The target is uL23, a protein of the large subunit of the bacterial ribosome. The site is a surface of strands, loops and nearby helices, with nonpolar side chains bordered by charged ones, and the binder is a 112-residue nanobody (VHH). All structures and binding effects described here are computed predictions, not measurements.

Target sequence: MNIYDVIKKPLITEKTTIEKDNKNVVTFVVHNDANKIEIKQATEKLFKVKVDSVKTATVAGKVKRVGKTVGKRSNWKKAYVALQEGSTIDFFEV

Starting nanobody: EVQLVESGGGLVQAGGSLRLSCVASGIRVSRSYLAWYRQPPGNERDWVATILANVEFYADSVKGRFTVSRDNAKNTLYLQMNSLEPEDTATYYCWDELREIWGQGTLVTVSS

This is the structural model for those sequences.
């Protein structure tokens, strides 16, 4: 799978931001067919970091944030990517 | 008070281009998790693109055609839309992920 197709976007919430700051774990929405090896390789290539471990979870489709109409979306996959000590991803410029 | 104001929408022929702008106030785009979403007529809002620092992320349907960028001096997020297709017709929104704030939207209509 192309590395640009593996990671769909960062998953940004208060919880994932705290996990990033405290545990050096970055959370992504990933392609449903992506495996842990592909996710590790894509993360290391895109962000030029070293990955310690990857965990994945399939998440049941959820109600839309804006609340206008209640509907169920397709299932999606998230990845918790623990970075090696000394590697970080900074989403903000300094 | 945080505000996101989109502009740049309009009517364009298929194959054409538009550049959307999202001007932020009350926050800095360089220090915020901003994203583009779109809502096609009669459908849900769908994620389009995000830029965080040096990495751009795109929905599969727009990869290679759209480019997200920002101008920190103007405190503005951009979406350059090329090779537009009728399926790109939607209201485009700027979204602040953590503050959960939407802009008012800008309508893009792509005709055949």
């Amino acid at each position: 799978m192309n590395i640009y197709d593996v990671i769909k976007k960062p998953l940004i919430t208060e919880k994932t931001t705290i996990e990033k700051d405290n545990k050096n774990v970055v959370t992504f929405v990933v392609h449903n067919d992506a495996n842990k090896i592909e996710i590790k390789q894509a993360t290391e290539k895109l962000f030029k970091v070293k990955v310690d471990s990857v965990k994945t979870a399939t998440v049941a489709g959820k109600v839309k944030r804006v609340g206008k109409t209640v509907g169920k979306r397709s299932n999606w996959k998230k990845a918790y990517v623990a970075l090696q000590e000394g590697s970080t991803i900074d989403f903000f410029e300094v | 008070e945080v505000q996101l104001v989109e502009s740049g929408g309009g009517l364009v022929q298929a194959g054409g281009s538009l550049r959307l702008s999202c001007v932020a106030s009350g926050i800095r785009v360089s220090r915020s998790y901003l994203a583009w979403y779109r809502q096609p007529p009669g459908n849900e809002r769908d994620w389009v693109a995000t830029i965080l620092a040096n990495v751009e992320f795109y929905a599969d349907s727009v990869k290679g055609r759209f480019t997200v960028s920002r101008d920190n001096a103007k405190n503005t997020l951009y979406l350059q839309m090329n090779s537009l297709e009728p399926e790109d017709t939607a209201t485009y929104y700027c979204w602040d992920e953590l503050r959960e704030i939407w802009g008012q939207g800008t309508l893009v209509t792509v005709s055949s």

Numbering is sequential along each chain and follows no antibody scheme. In the starting model, the nanobody's CDR2 lies across the target's K8, K9, P10, I12, F47 and F91, while CDR1 and CDR3 meet around the target's I12. Framework residues add salt bridges at the edges. Every replacement is in the nanobody, and each candidate is compared with the current lead, which begins as the starting design.

F57→W brings a large predicted loss. The nanobody's F57, in CDR2, rests against the target's K8, K9, P10 and F47, and with tryptophan there the complex cannot be modelled reliably. A phenyl ring suits proline, another aromatic ring and the hydrocarbon stems of lysines, but the larger indole may not fit between them.

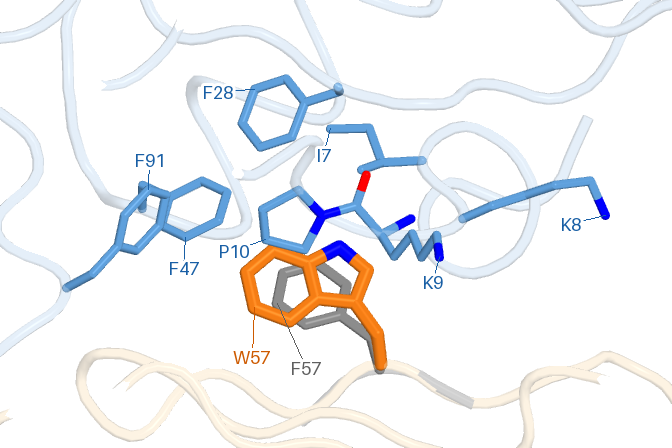
F57→W laid onto the earlier design's pose, with the old side chain in gray, the new one in orange and target residues, including K8, K9, P10 and F47, in blue. In every panel, a dashed line is a polar contact in that particular model; some don't hold up in repeat predictions, and the text doesn't count them.

With F57→Y, predicted binding is greatly reduced. Tyrosine keeps the ring and adds only a hydroxyl, yet no dependable binding arrangement emerges. That hydroxyl may be crowded, or buried without a hydrogen-bond partner, near the target's P10 and F47.

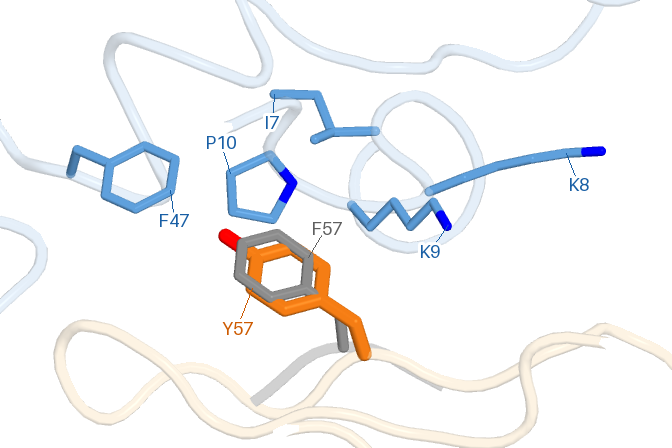
F57→Y beside the target's K8, K9, P10 and F47.

L52→R/W95→Y is predicted to weaken binding. In CDR2, L52 touches the target's P10, I12 and F91. Arginine keeps P10 and F91 but gives up I12, and the nanobody's L98 also comes away from the target's I12 and T13. Position 95, in CDR3, has no consistent contact with either side chain. A charge on this nonpolar surface is a plausible cause, though an indirect effect of W95→Y cannot be excluded.

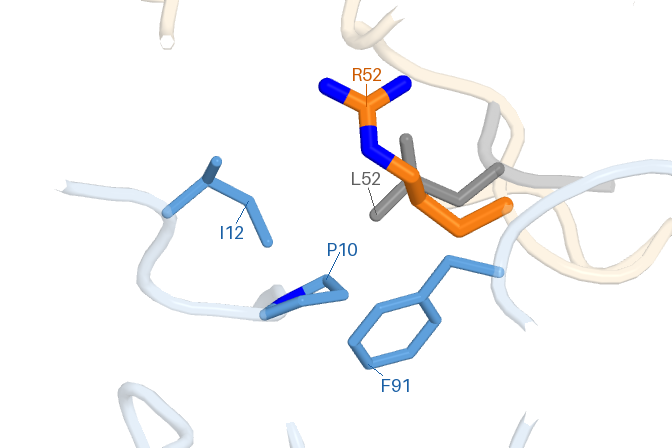
L52→R with the target's P10, I12 and F91.

Predicted affinity decreases sharply with Y33→D. The CDR1 tyrosine lies against the target's I12, F91 and F92, whereas the aspartate version cannot be placed with any certainty. A short, charged side chain probably covers little of that surface and is costly to strip of water.

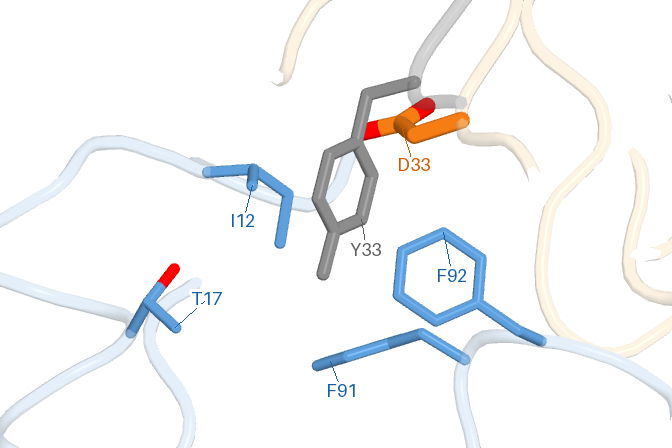
Y33→D near the target's I12, F91 and F92.

S32→D gives a predicted loss. Serine and aspartate at this CDR1 position both just graze the target's F92, so the contacts do not explain the result.

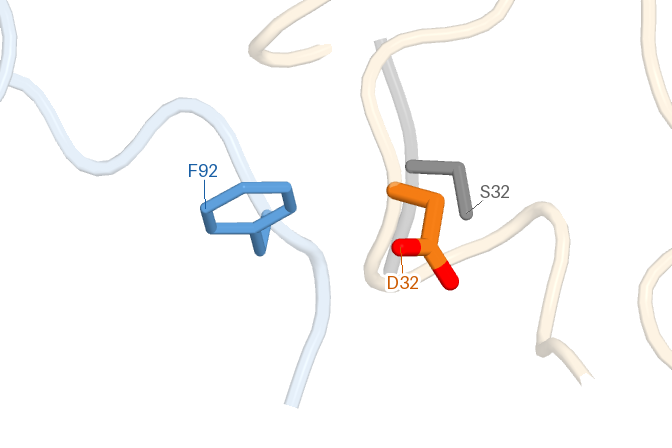
S32→D next to the target's F92.

For S30→G/F57→K, predicted binding is much reduced, and the placement of the nanobody becomes uncertain. S30, in CDR1, only brushes the target's F92. F57 is far more involved, and lysine there trades the ring for a positive charge beside the target's K8 and K9. That looks like the likelier cause, but the added flexibility of glycine could contribute.

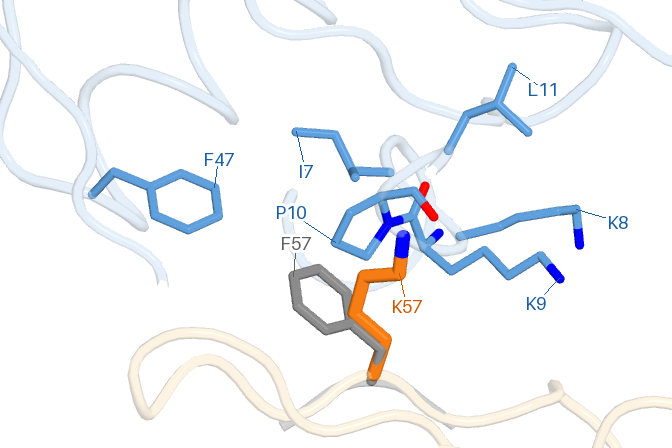
F57→K laid onto the earlier design's pose, near the target's K8, K9, P10 and F47.

Y33→Q produces a large predicted loss, leaving no trustworthy model of the complex. Glutamine is neutral, so the trouble at this position is not only charge. In this design, the tyrosine's contact with the target's I12, F91 and F92 seems to be needed to hold the nanobody in place.

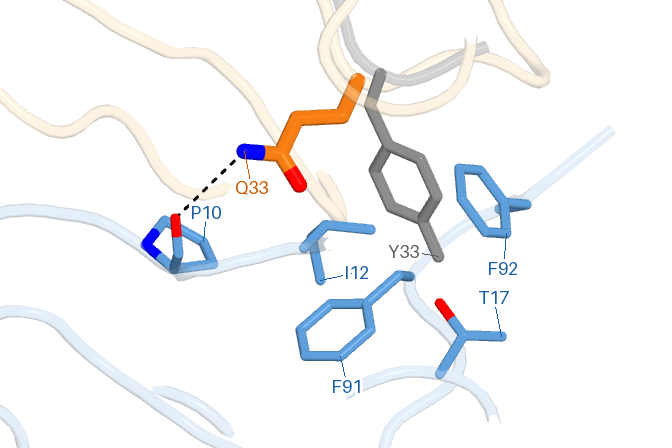
Y33→Q with the target's I12, F91 and F92.

L52→F is predicted to strengthen binding. Phenylalanine keeps leucine's contacts with the target's P10, I12 and F91 and also reaches V26, F28, F47 and I89. These residues form a hydrophobic pocket that the ring appears to fill more completely. The benefit evidently outweighs a cost next door, where the nanobody's A53 loses its contact with the target's F91, including a hydrogen bond between their backbones. This candidate becomes the current lead.

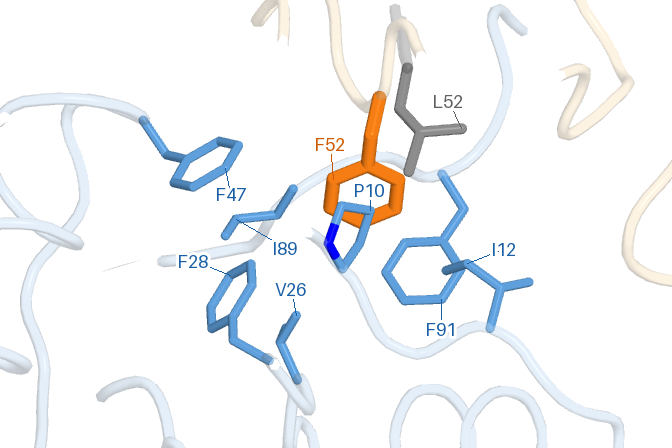
L52→F among the target's P10, I12, V26, F28, F47, I89 and F91.

With L98→R, predicted affinity decreases. The CDR3 leucine sits against the target's I12 and T13, while arginine leaves both and only skims T17. Elsewhere, the nanobody's R31 picks up the target's F92, and its F57 picks up the target's K8, without making up the difference. A branched nonpolar side chain probably suits I12 better than a long, charged one.

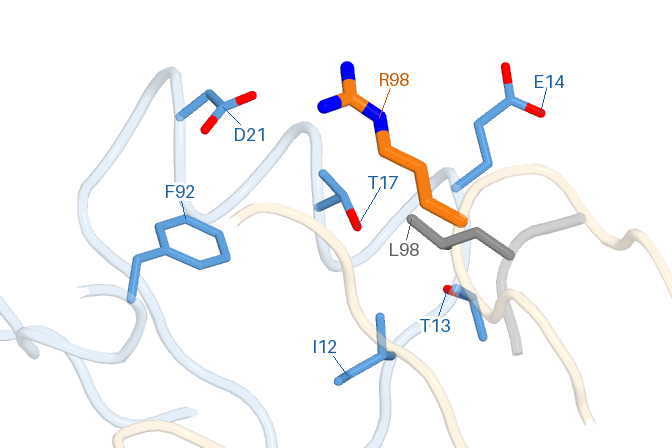
L98→R near the target's I12, T13 and T17.

S30→Q leaves predicted binding essentially unchanged. Where serine hardly meets the target's F92, the glutamine residue forms a backbone-to-backbone hydrogen bond with the target's E93, and the nanobody's framework R70 gains a salt bridge to E93 too. The hydrogen bond does not use the new side chain, and exposed polar contacts often yield little because they compete with water. The current lead keeps S30.

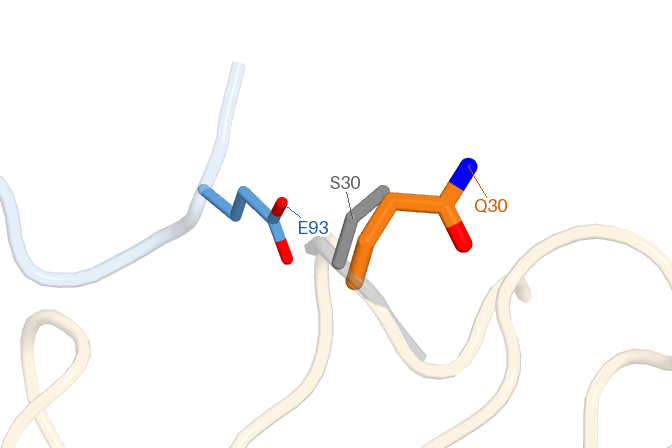
S30→Q beside the target's E93.

F52→G/E97→D causes a large predicted loss, with no reliable bound arrangement. Glycine removes the ring from the target's pocket around P10, F28, F47 and F91, and aspartate shortens a CDR3 side chain that touches the target's I12. Emptying the pocket is probably the larger problem, although the replacements are not tested separately.

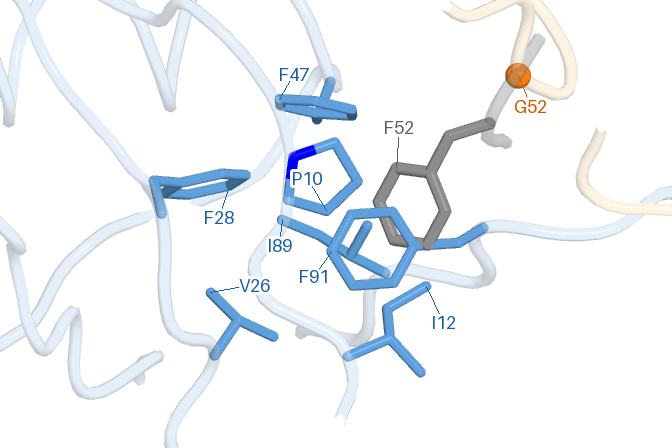
F52→G at the target's P10, I12, V26, F28, F47, I89 and F91.

Y33→E/L98→G is predicted to weaken binding severely, and the model no longer settles on a credible complex. In the current lead, Y33 touches the target's I12 and F91, and L98 touches I12 and T13. The pair thus takes nonpolar cover off I12 from both CDR1 and CDR3 while bringing a charge close to it. Either replacement, or both, could be responsible.

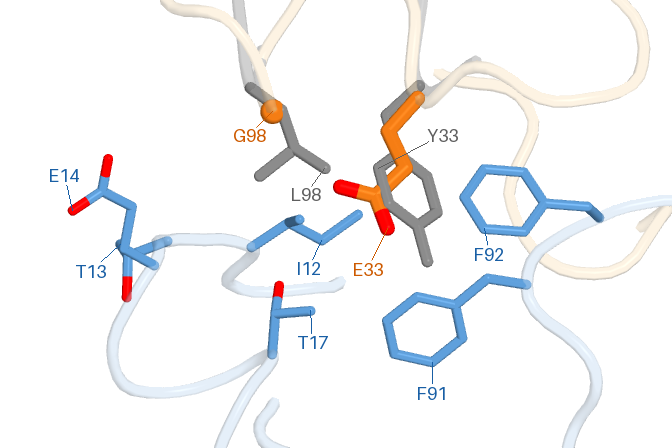
Y33→E/L98→G around the target's I12, T13 and F91.

Predicted binding is reduced by L98→A. Alanine makes no lasting contact where leucine meets the target's I12 and T13. The nanobody's K63 also loses its salt bridge to the target's D5, while its F57 gains contact with the target's K8. Taken with the arginine result, this suggests that position 98 needs reach as well as nonpolar character.

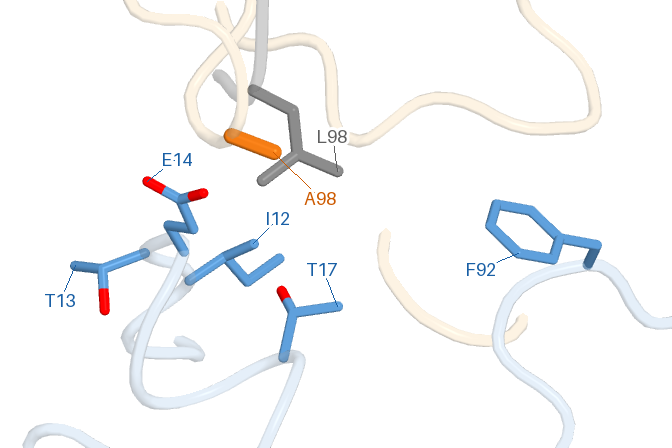
L98→A near the target's I12 and T13.

With R31→W, predicted affinity decreases steeply. In the current lead, this CDR1 arginine hydrogen-bonds to the backbone of the target's E93, whereas tryptophan only brushes F92 and E93. The nanobody gains a contact from F57 to the target's K8 and a salt bridge from R70 to the target's E93, yet these do not compensate. The lost hydrogen bond may matter, but the contacts do not fully account for so large a drop.

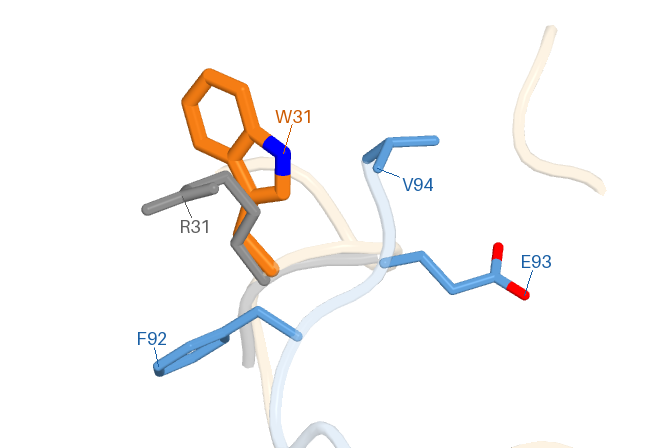
R31→W with the target's F92, E93 and V94.

F57→I leads to a large predicted loss. The nanobody's F57 now lies against the target's I7, K9, P10 and F47, and isoleucine gives no convincing bound model. Hydrophobicity alone is apparently not enough, and the flat shape and length of the phenyl ring seem to matter.

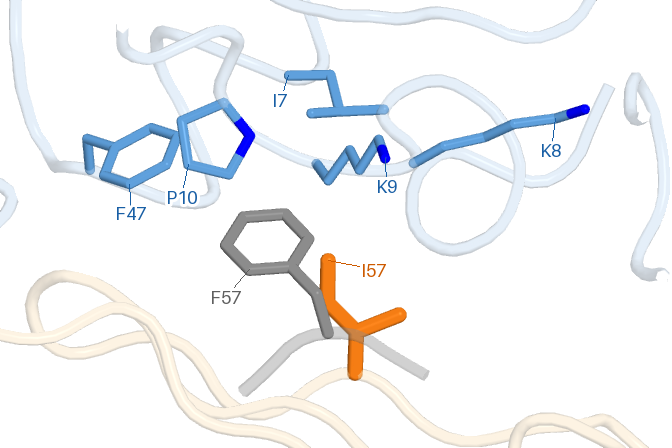
F57→I beside the target's I7, K9, P10 and F47.

Y33→Q, now on the design carrying F52, gives a predicted gain. Glutamine keeps tyrosine's contact with the target's I12 and gives up F91. The nanobody's L98 trades the target's T13 for F92, and its R70 forms a salt bridge with the target's E93.

The same replacement brings a large predicted loss in the starting design, and the only sequence difference between the two backgrounds is L52→F. One reading is that F52 anchors the nanobody well enough to make the tyrosine dispensable, so a slimmer, neutral side chain can let the neighboring loops settle. The current lead now carries Q33 and F52.

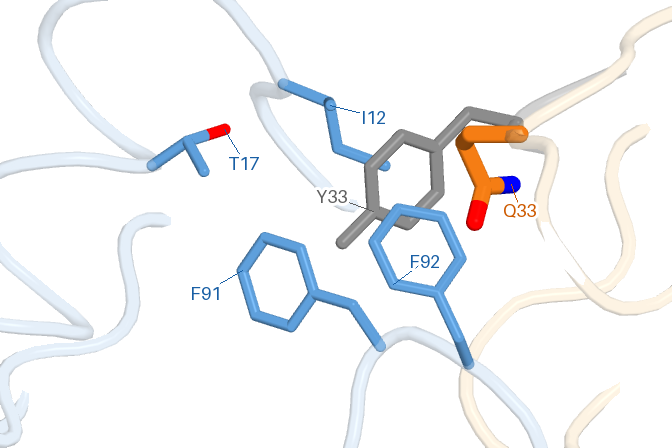
Y33→Q with the target's I12, F91 and F92.

F57→W on this background is predicted to weaken binding greatly. The phenylalanine's contacts with the target's I7, K9, P10 and F47 give way to a complex that cannot be modelled with confidence. Tryptophan fares as poorly as it does in the starting design, which points to a local limit on size or shape that F52 and Q33 do not relieve.

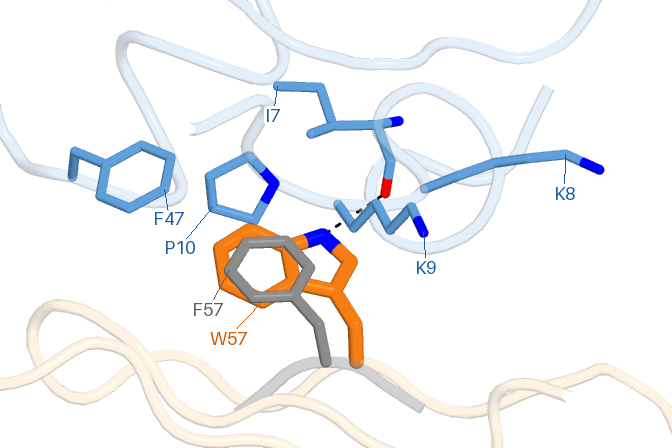
F57→W near the target's I7, K9, P10 and F47.

V29→I/A53→D makes no appreciable difference to predicted binding. Position 29, in CDR1, stays largely clear of the target with either side chain. In CDR2, A53 touches the target's F47, and aspartate keeps that contact and adds I89, but sits close to the like charge of the target's D90. The nanobody's L98 also regains the target's T13. The extra contact and the repulsion may cancel, and neither replacement is carried forward.

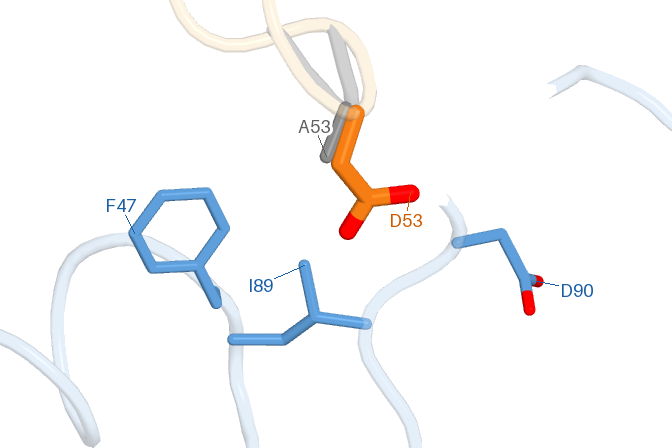
A53→D with the target's F47, I89 and D90.

With S32→L/E97→P, predicted binding is improved. Leucine at 32 grazes the target's F92 just as serine does, and proline at 97 touches the target's I12 as glutamate does. The nanobody's L98 recovers the target's T13, while its framework E44 loses a salt bridge to the target's K64. These contacts say little about the cause. Proline may stiffen CDR3 and removes a charge beside I12, and leucine may suit the vicinity of F92, but the credit cannot be assigned to either alone. Both are carried forward.

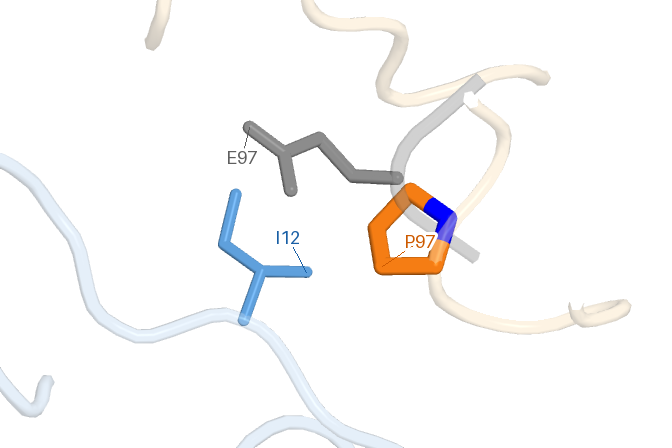
E97→P against the target's I12.

That candidate is the best design overall. It carries S32→L/Y33→Q/L52→F/E97→P, has a confidently modelled interface and shows a large predicted gain over the start.

Final nanobody: EVQLVESGGGLVQAGGSLRLSCVASGIRVSRLQLAWYRQPPGNERDWVATIFANVEFYADSVKGRFTVSRDNAKNTLYLQMNSLEPEDTATYYCWDPLREIWGQGTLVTVSS

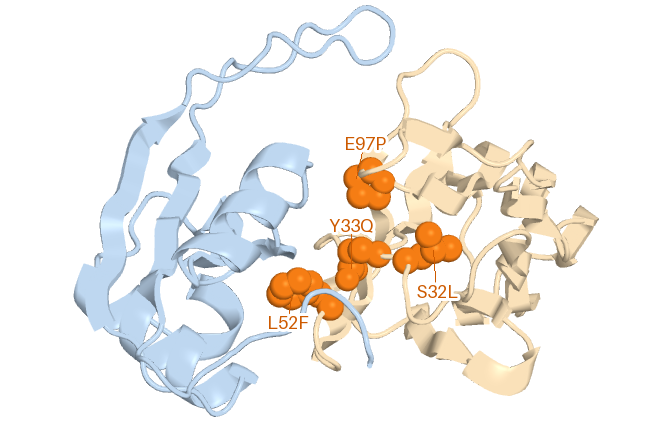
The whole final complex, with the target in pale blue, the nanobody in pale orange and the side chains that differ from the start as orange spheres.

For this target, the predictions favor an interface built on two CDR2 phenylalanines. The nanobody's F52 fills the pocket lined by the target's P10, I12, V26, F28, F47, I89 and F91, and does better there than leucine. Its F57 covers the target's I7, K9, P10 and F47, and every alternative tried, whether larger, hydroxylated, aliphatic or charged, comes with a large predicted loss. Around these rings, the nanobody's W47 meets the target's K9, its T50 meets P10, and its A53 and V55 meet the target's F47.

The target's I12 is the other focus, and the models favor surrounding it with uncharged side chains: the nanobody's Q33, P97 and L98. Position 98 does better with leucine than with alanine or arginine. Position 33 depends on context, preferring tyrosine alongside L52 and glutamine alongside F52. The evidence for P97 and L32 applies only to the pair.

At the rim, the target's E93 takes polar contacts from the nanobody's S30, R70 and N72 in the final model, though adding such contacts does not by itself raise predicted affinity. The predictions argue against acidic side chains at nanobody positions 32 and 33, tryptophan in place of R31, and anything that puts a charge into the pocket at 52 or leaves it empty.